Client: The site on my target, a peroxiredoxin family protein from Fodinibius halophilus, features a cysteine right after three consecutive aspartates.

Target sequence: MIEKSSKYNLFVFFSDDDCMACTTEFVYYNRLNSDIHKSNLFIKGITNVSDSSLINAFVKQNDIKFEVYKSEELFKKYTIGDTPQSVLINVERDNIIIFRSFRKKTLSSQQATYDIINLIVRNSY

Starting nanobody: QVQLVESGGGLVQPGRSLRLSCAASGYSRSLGFRAWYRQAPGKQRELVASINSKGNTEYADSVKGRFTISRDNGKNTVYLQMNSLKPEDTAVYYCNVGMNVYWGQGTQVTVSS

This is the structural model for those sequences.
């Protein structure tokens, strides 16, 4: 599941077990996807939803600009609870987790998450 | 094919109770997120109560202590017990499953003397 052509991977987890209409976090993940070159950051949406029609409708409603994959295995591997959550992975350092972002309820905390990820990825050598 | 059927609405006097039901069919996750929303004329649809697979509930401040969400996973049904009803609770009540994609047609609750 890791994209080895990118220095960092960001897995953005979502599920039908949380109120996804209560968050605008995907706006910020879309901005990261647009603003950072793929050689530095690759973003994947990860879901444990089994219904493809539901996934497709959600992707359309939120204008998700990155690829989405089904994986209950990754939910277990990263011990994902409430969604959305994201996990930032340094591919060059043996895929270690360098940052986790848990569900954010405010625009300011979502913007801070964008800024932190952007800073990490842009300032690596 | 997901279908959501709400029932239990009606006209009642202030201070009375109603119990809403929403039966779901065709939705594969019987233990997933369930919610009740309401929309009064001229207002935006608002979350009233929700419950997730872990049993965590959320309530709008305006209904806390009066409304209780519950579910029967064997019947794939979610309930909203509405006690001490006020005229301000008058609205169409909608149930929702699955990331705000699937909605019922709604059931009218009218609280009027």
């Amino acid at each position: 599941m890791i994209e080895k052509s990118s220095k960092y991977n960001l897995f953005v987890f979502f599920s039908d077990d949380d109120c996804m209409a209560c968050t605008t976090e995907f706006v910020y993940y879309n901005r990261l996807n647009s603003d950072i070159h793929k050689s530095n950051l690759f973003i994947k949406g990860i879901t444990n939803v089994s219904d493809s029609s539901l996934i497709n409708a959600f992707v359309k409603q939120n204008d998700i600009k990155f690829e989405v994959y089904k994986s209950e295995e990754l939910f277990k591997k990263y011990t994902i609870g409430d969604t959305p959550q994201s996990v930032l992975i340094n591919v060059e350092r043996d895929n270690i987790i360098i940052f986790r972002s848990f569900r954010k309820k405010t625009l300011s905390s979502q913007q801070a998450t964008y800024d932190i990820i952007n800073l990490i990825v842009r300032n690596s050598y | 094919q997901v279908q959501l059927v709400e029932s239990g609405g009606g006209l009642v006097q202030p201070g009375r109770s109603l119990r809403l039901s929403c039966a779901a069919s065709g939705y594969s996750r019987s233990l997933g997120f369930r919610a009740w929303y309401r929309q009064a004329p001229g207002k935006q649809r608002e979350l009233v109560a929700s419950i997730n697979s872990k049993g965590n509930t959320e309530y709008a401040d305006s209904v806390k202590g009066r409304f209780t969400i519950s579910r029967d996973n064997g019947k794939n049904t979610v309930y909203l017990q509405m006690n001490s009803l006020k005229p301000e609770d008058t609205a169409v009540y909608y149930c929702n499953v699955g990331m705000n994609v699937y909605w019922g047609q709604g059931t009218q609750v009218t609280v009027s003397s």

Consultant: All structures and binding outcomes here are computational predictions, not assay measurements. Numbering is sequential along each chain, not an antibody scheme. Mutated residues are always the binder's, and their contact partners the target's.

Client: Is this binder improved by glutamate 58 to isoleucine with asparagine 100 to isoleucine?

Consultant: Glu58 in CDR2 grazes Lys105; Asn100 in CDR3 rests on Ala21. It appears not; predicted binding worsens. No reliable pose emerges, leaving the cause unclear.

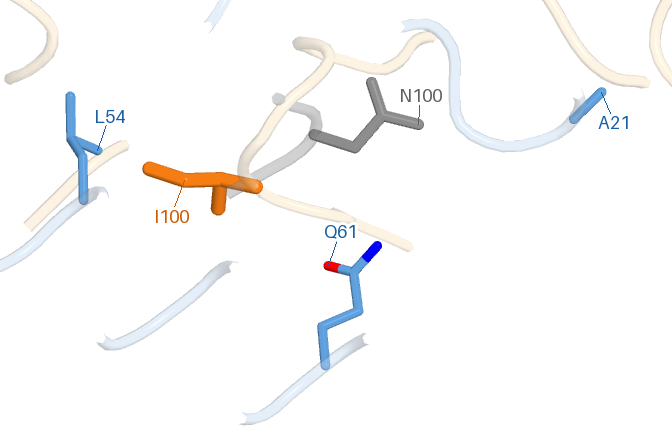
Asparagine 100 to isoleucine near Ala21, Leu54 and Gln61, with the old side chain gray, the new orange and target residues blue. Only one of the repeated predictions is pictured each time, with dashes for its possible hydrogen bonds; the text goes by what most predictions agree on, which may be fewer bonds.

Client: Does asparagine 52 to phenylalanine with tyrosine 102 to phenylalanine improve binding?

Consultant: Asn52 in CDR2 meets Asp17; Tyr102 in CDR3 meets Leu54. No, predicted binding is worse. The pose is uncertain, but a greasy ring may suit the acidic loop poorly.

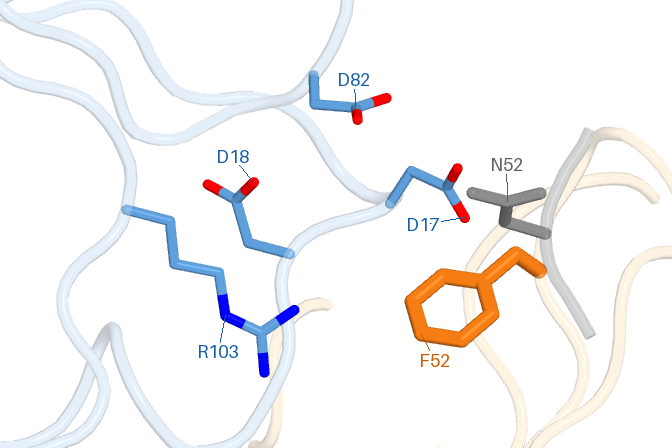
Asparagine 52 to phenylalanine near Asp17 and Asp18.

Client: Is tyrosine 27 to isoleucine with glycine 32 to tyrosine a gain or a loss?

Consultant: In CDR1, Tyr27 hydrogen-bonds to Asp16 and Gly32 brushes Asp17. A large predicted loss, without a dependable pose. Isoleucine cannot make that bond, and tyrosine may crowd the loop.

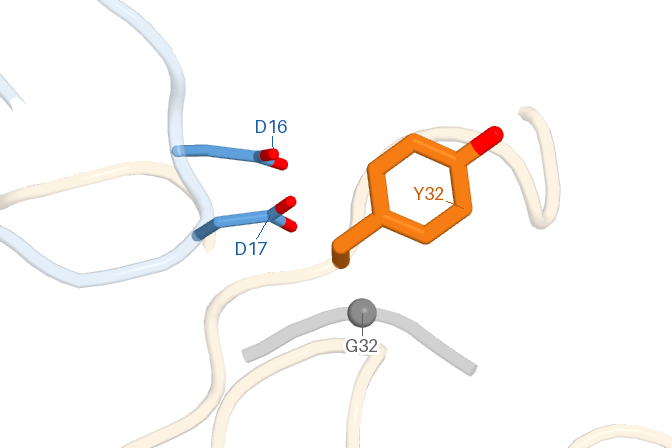
Glycine 32 to tyrosine near Asp16 and Asp17.

Client: Is it improved by arginine 29 to proline, lysine 54 to threonine and glycine 98 to serine?

Consultant: Arg29 forms a salt bridge with Asp16, and Lys54 with Asp17 and Asp82; Gly98 skims Leu54. It appears not; predicted binding falls sharply. The pose is unresolved, though removing positive charges facing aspartates plausibly hurts.

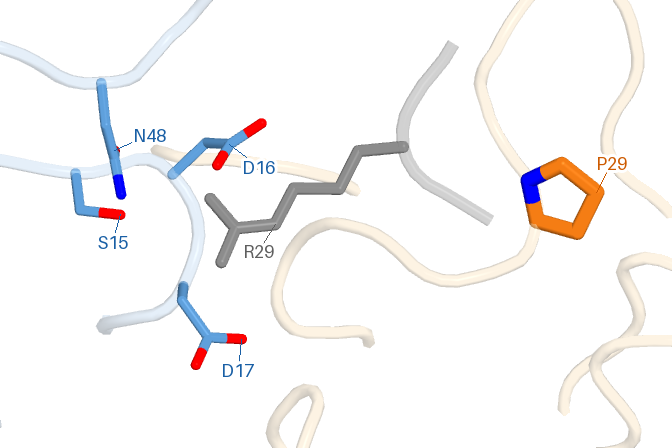
Arginine 29 to proline near Asp16, overlaid on the earlier pose.

Client: Do asparagine 52 to serine, glycine 98 to lysine and asparagine 100 to lysine help?

Consultant: The originals touch Asp17, Leu54 (faintly) and Ala21, respectively. No, predicted binding is far worse, with no trustworthy pose. The lysines may be unwelcome beside hydrophobic helix residues.

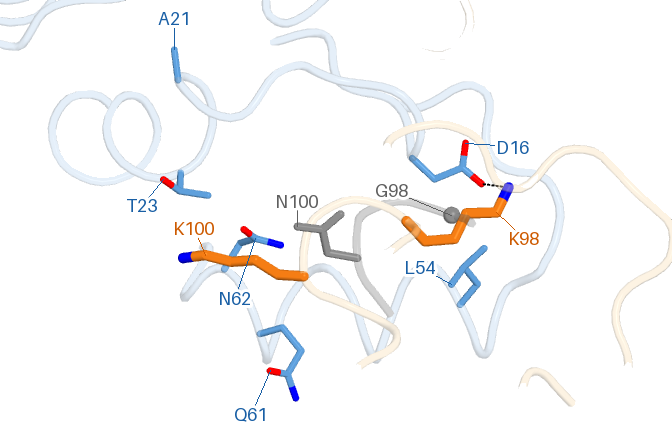
Glycine 98 and asparagine 100 to lysine near Ala21 and Leu54.

Client: Gain or loss for asparagine 100 to glutamine with tyrosine 102 to leucine?

Consultant: These lie against Ala21 and Leu54. Seemingly a loss, as predicted. Without a settled pose, contacts cannot explain it.

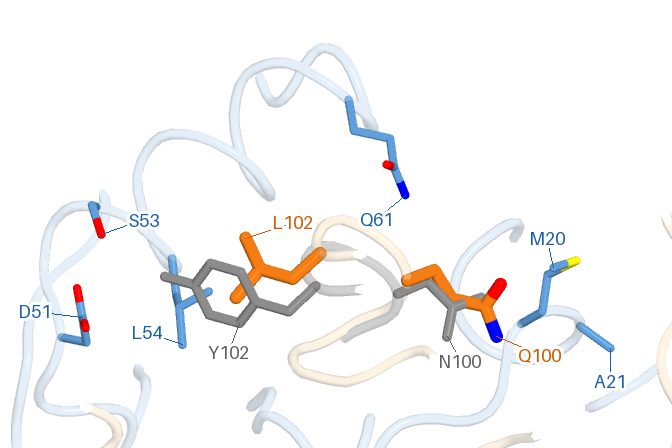
Asparagine 100 to glutamine and tyrosine 102 to leucine near Ala21 and Leu54.

Client: Is the starting binder improved by serine 28 to lysine with phenylalanine 33 to leucine?

Consultant: In CDR1, Ser28 has no steady partner; Phe33 covers Asp17, Asp18 and Cys19, its backbone bonding to Asp17. It appears so; predicted binding improves, making this the best design so far. Leu33 keeps that bond and adds a backbone-to-backbone one with Asp16, while Arg29 loses its salt bridge. The smaller side chain may let the backbones approach, though Lys28, which stays unengaged, could contribute.

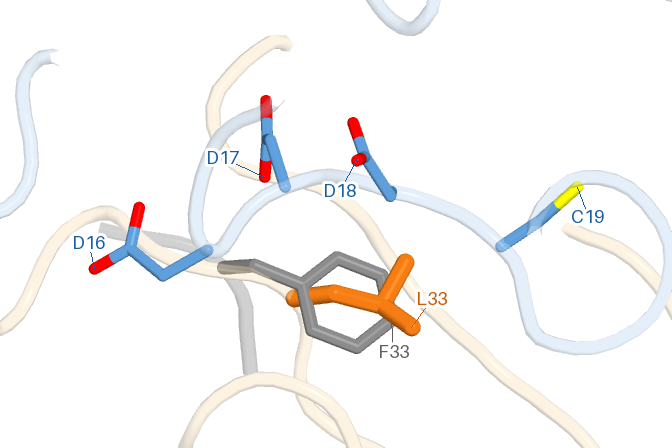
Phenylalanine 33 to leucine near Asp16, Asp17 and Cys19.

Client: Building on that, does glycine 98 to valine with asparagine 100 to tryptophan improve binding?

Consultant: Gly98 grazes Leu54; Asn100 now touches Met20. No, predicted binding is much worse. Val98 reaches Met20 and Trp100 reaches Leu54 and Gln61, but the binder's Met99 leaves Phe14 and Ser15, and Tyr27 loses its Asp16 bond. Added bulk probably displaces useful neighbors.

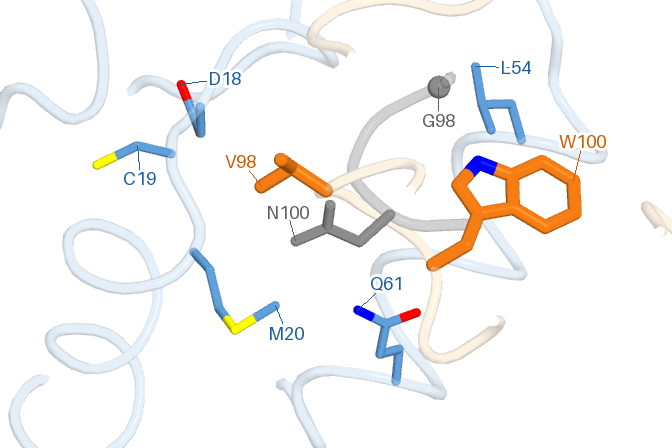
Glycine 98 to valine and asparagine 100 to tryptophan near Met20, Leu54 and Gln61.

Client: Is leucine 33 to tryptophan with methionine 99 to isoleucine a gain or a loss?

Consultant: Leu33 holds Asp16 and Asp17; Met99 in CDR3 nestles among Phe14, Val49, Leu54 and Phe58. A heavy predicted loss, with no credible pose. Tryptophan may be too bulky, or branched isoleucine too short.

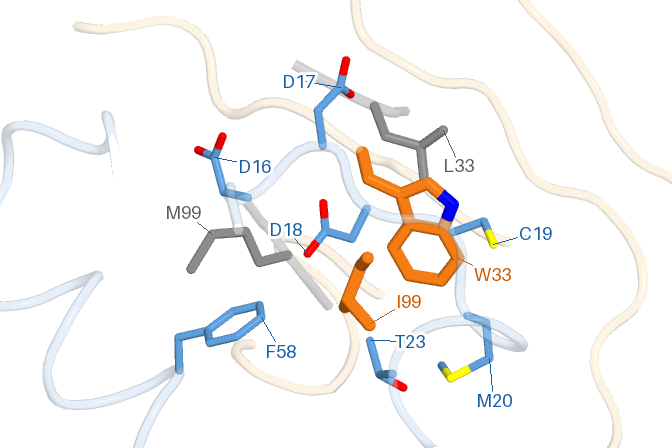
Leucine 33 to tryptophan and methionine 99 to isoleucine near Asp17 and Phe58.

Client: Is the binder improved by asparagine 52 to threonine, asparagine 56 to aspartate and methionine 99 to tyrosine?

Consultant: Asn52 now just brushes Asp17, Asn56 in CDR2 lacks a partner, and Met99 occupies that hydrophobic patch. It appears so; predicted binding improves, and this becomes the best design so far. The pose shifts: Thr52 meets Cys19, Asp56 forms salt bridges with Arg103 and Lys105, and Tyr99 lies against Met20 and Phe58 while hydrogen-bonding to Asp18's backbone. Matched charges and a ring with a polar tip probably help, though no mutation is isolated.

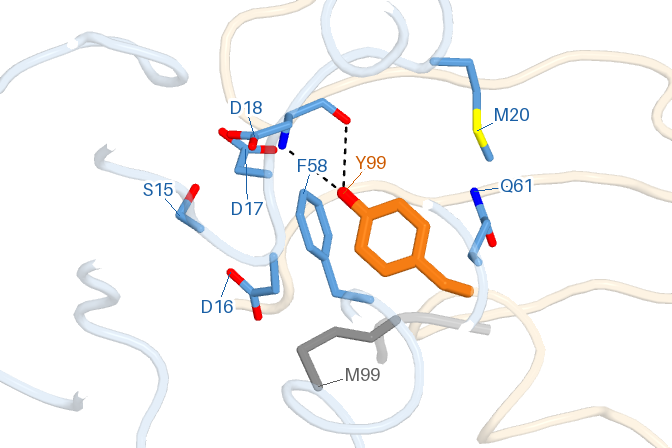
Methionine 99 to tyrosine near Asp18, Met20 and Phe58, with the old binder overlaid on the new pose.

Client: From there, does glutamate 58 to lysine with tyrosine 99 to lysine help?

Consultant: Glu58 now sits against Cys19 and hydrogen-bonds to the backbone of Met20 and Ala21; Tyr99 has the contacts just described. No, predicted binding drops steeply. The binder shifts, Lys58 disengages and Lys99 only skims Met20 and Gln61. Glutamate probably accepts bonds from backbone amides at the helix's start, which lysine cannot.

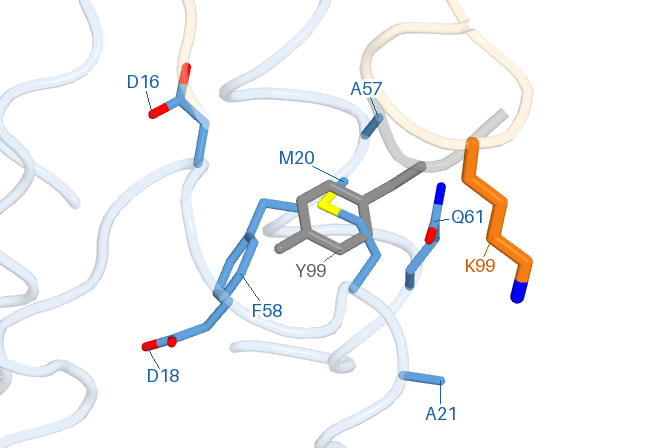
Tyrosine 99 to lysine near Met20, Phe58 and Gln61.

Client: Gain or loss for leucine 33 to valine with threonine 52 to histidine?

Consultant: Leu33 bonds to Asp16 and Asp17 and touches Met20; Thr52 touches Cys19. A large predicted loss, with no clear pose. Valine may fall short of Met20, or histidine crowd Cys19.

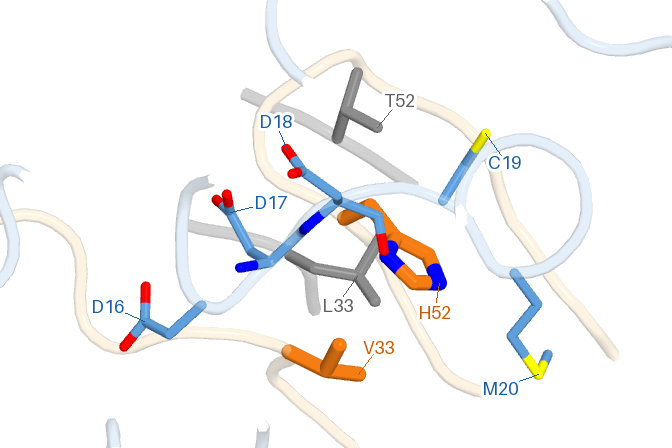
Leucine 33 to valine and threonine 52 to histidine near Cys19 and Met20.

Client: Is it improved by arginine 29 to tyrosine, lysine 54 to arginine and aspartate 56 to glutamate?

Consultant: Arg29 is now unengaged; Lys54 pairs with Asp82, and Asp56 with Arg103 and Lys105. It appears not; predicted binding worsens. The salt bridges persist, Tyr29 finds no partner, and Tyr27 gains contacts while Leu33 leaves Met20. The contacts offer no clear explanation.

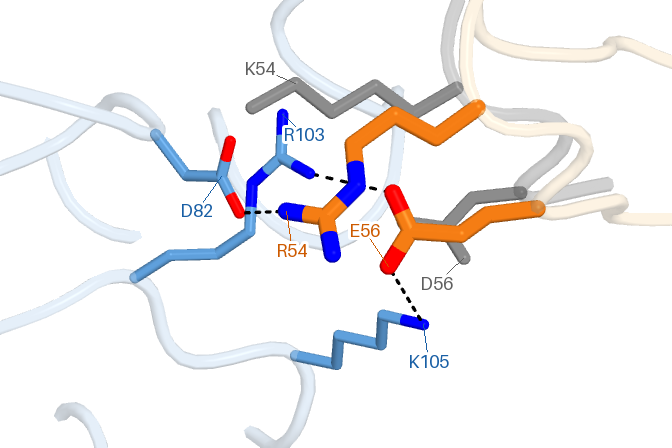
Lysine 54 to arginine and aspartate 56 to glutamate near Asp82, Arg103 and Lys105.

Client: Does lysine 54 to tyrosine with aspartate 56 to valine improve binding?

Consultant: The originals carry those same salt bridges. No, predicted binding is far worse. The pose is undetermined, likely because neutral side chains cannot replace the charge pairing.

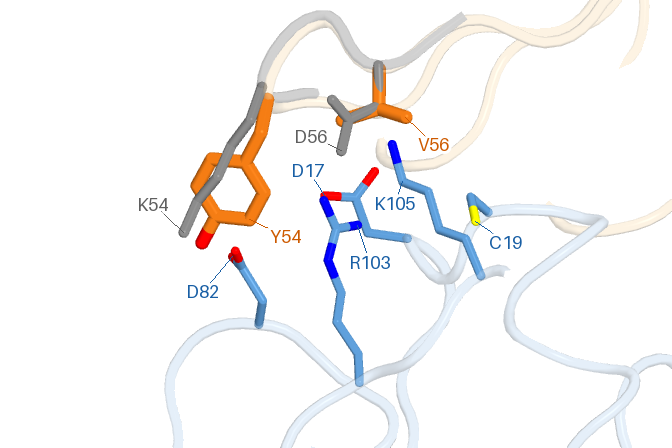
Lysine 54 to tyrosine and aspartate 56 to valine near Asp82, Arg103 and Lys105, overlaid on the earlier pose.

Client: Is tyrosine 27 to proline with glycine 98 to leucine a gain or a loss?

Consultant: Tyr27 lightly touches Asp51 and Leu54; Gly98, Leu54 and Ala57. Seemingly a loss in predicted binding. Pro27 has no steady contact, and Leu98 meets Asp16 and Leu54 while Tyr99 leaves Met20. A side chain at 98 may disturb its neighbor.

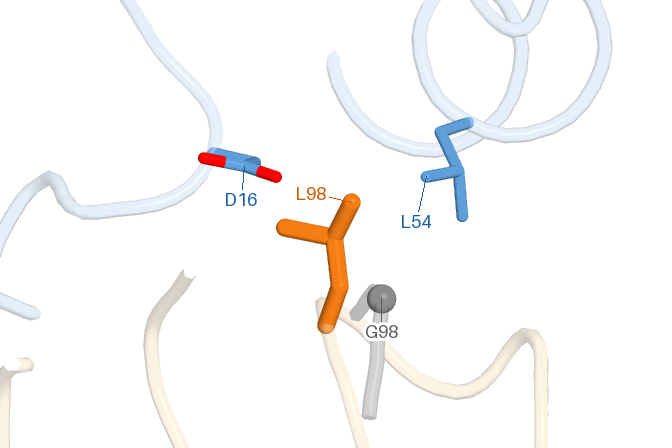
Glycine 98 to leucine near Asp16 and Leu54.

Client: Is the binder improved by glycine 32 to asparagine with glycine 98 to serine?

Consultant: Gly32 grazes Asp16 and Asp17; Gly98, Leu54 and Ala57. It appears not; predicted binding worsens greatly, with no convincing pose. These spots may need glycine's smallness or backbone freedom.

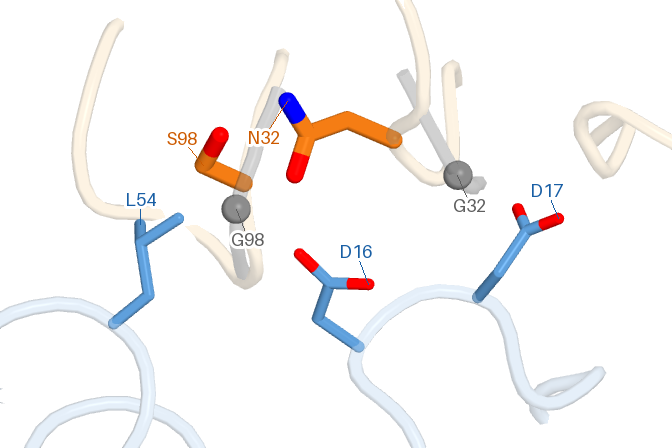
Glycine 32 to asparagine and glycine 98 to serine near Asp16, Asp17 and Leu54.

Client: Does arginine 29 to serine with lysine 54 to arginine improve binding?

Consultant: Arg29 has no steady partner; Lys54 pairs with Asp82. Yes, predicted binding improves, giving a new best design so far. Ser29 stays free, while Arg54 keeps the salt bridge and touches Gly81. Tyr27 regains Asp16 and Leu54, and Tyr99 adds a bond to Asp17's backbone. Arg54 also appeared in a losing variant, so its benefit, if any, seems to depend on context.

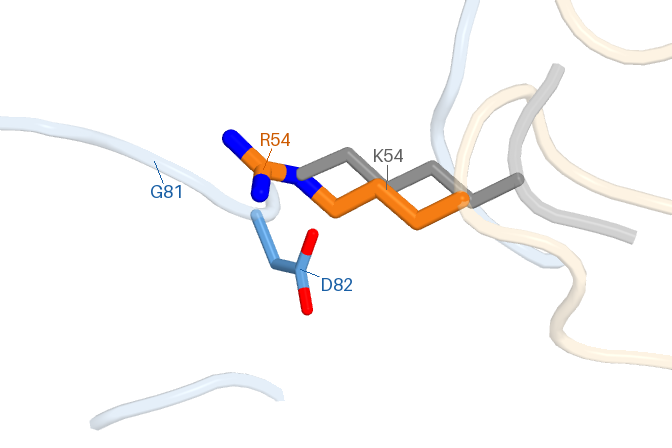
Lysine 54 to arginine near Gly81 and Asp82.

Client: On that design, is serine 29 to threonine, leucine 31 to valine and tyrosine 99 to isoleucine a gain or a loss?

Consultant: Ser29 and Leu31 in CDR1 lack steady contacts; Tyr99 bonds to the aspartate loop's backbone and lies against Met20 and Phe58. A large predicted loss, without a reliable pose. Losing tyrosine's ring and hydroxyl is the likeliest cause.

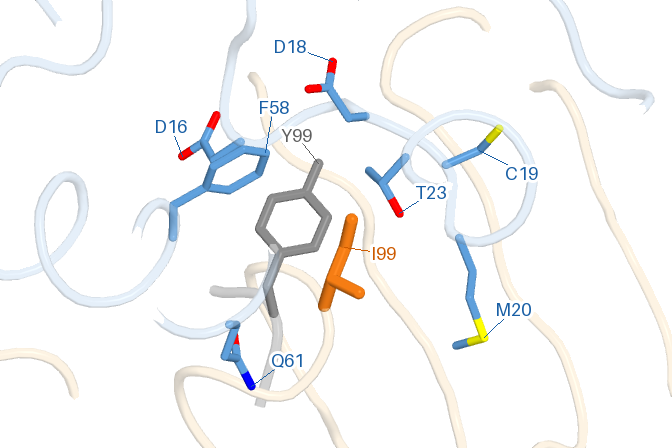
Tyrosine 99 to isoleucine near Asp18, Met20 and Phe58.

Client: Which design is best overall?

Consultant: The one carrying Lys28, Ser29, Leu33, Thr52, Arg54, Asp56 and Tyr99. It is predicted to bind far better than the start, with moderate confidence in its interface.

Final sequence: QVQLVESGGGLVQPGRSLRLSCAASGYKSSLGLRAWYRQAPGKQRELVASITSRGDTEYADSVKGRFTISRDNGKNTVYLQMNSLKPEDTAVYYCNVGYNVYWGQGTQVTVSS

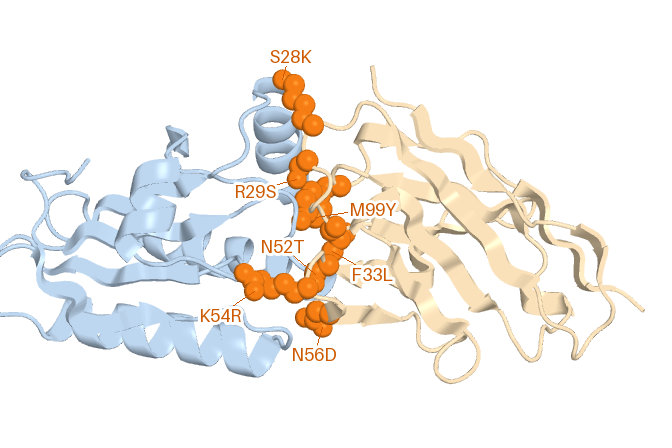
The final complex, target pale blue and binder pale orange, with side chains that differ from the start as orange spheres.

Client: What does this target want from a binder?

Consultant: The predictions favor hydrogen bonds to its aspartate loop, from the binder's Tyr27, Ser53, Tyr99 and Leu33's backbone, with Leu33 and Tyr99 also covering Met20. In CDR2, they favor compact threonine at 52 against Cys19, a positive charge at 54 for Asp82, aspartate at 56 for Arg103 and Lys105, and glutamate at 58 for the backbone of Met20 and Ala21. Val101 and Tyr102 supply hydrophobic contact with the target's Leu54.

They disfavor replacing Gly32, Gly98 or Asn100, rings at 52, isoleucine or lysine at 99, and neutralizing 54 and 56, although each was tried only alongside other mutations.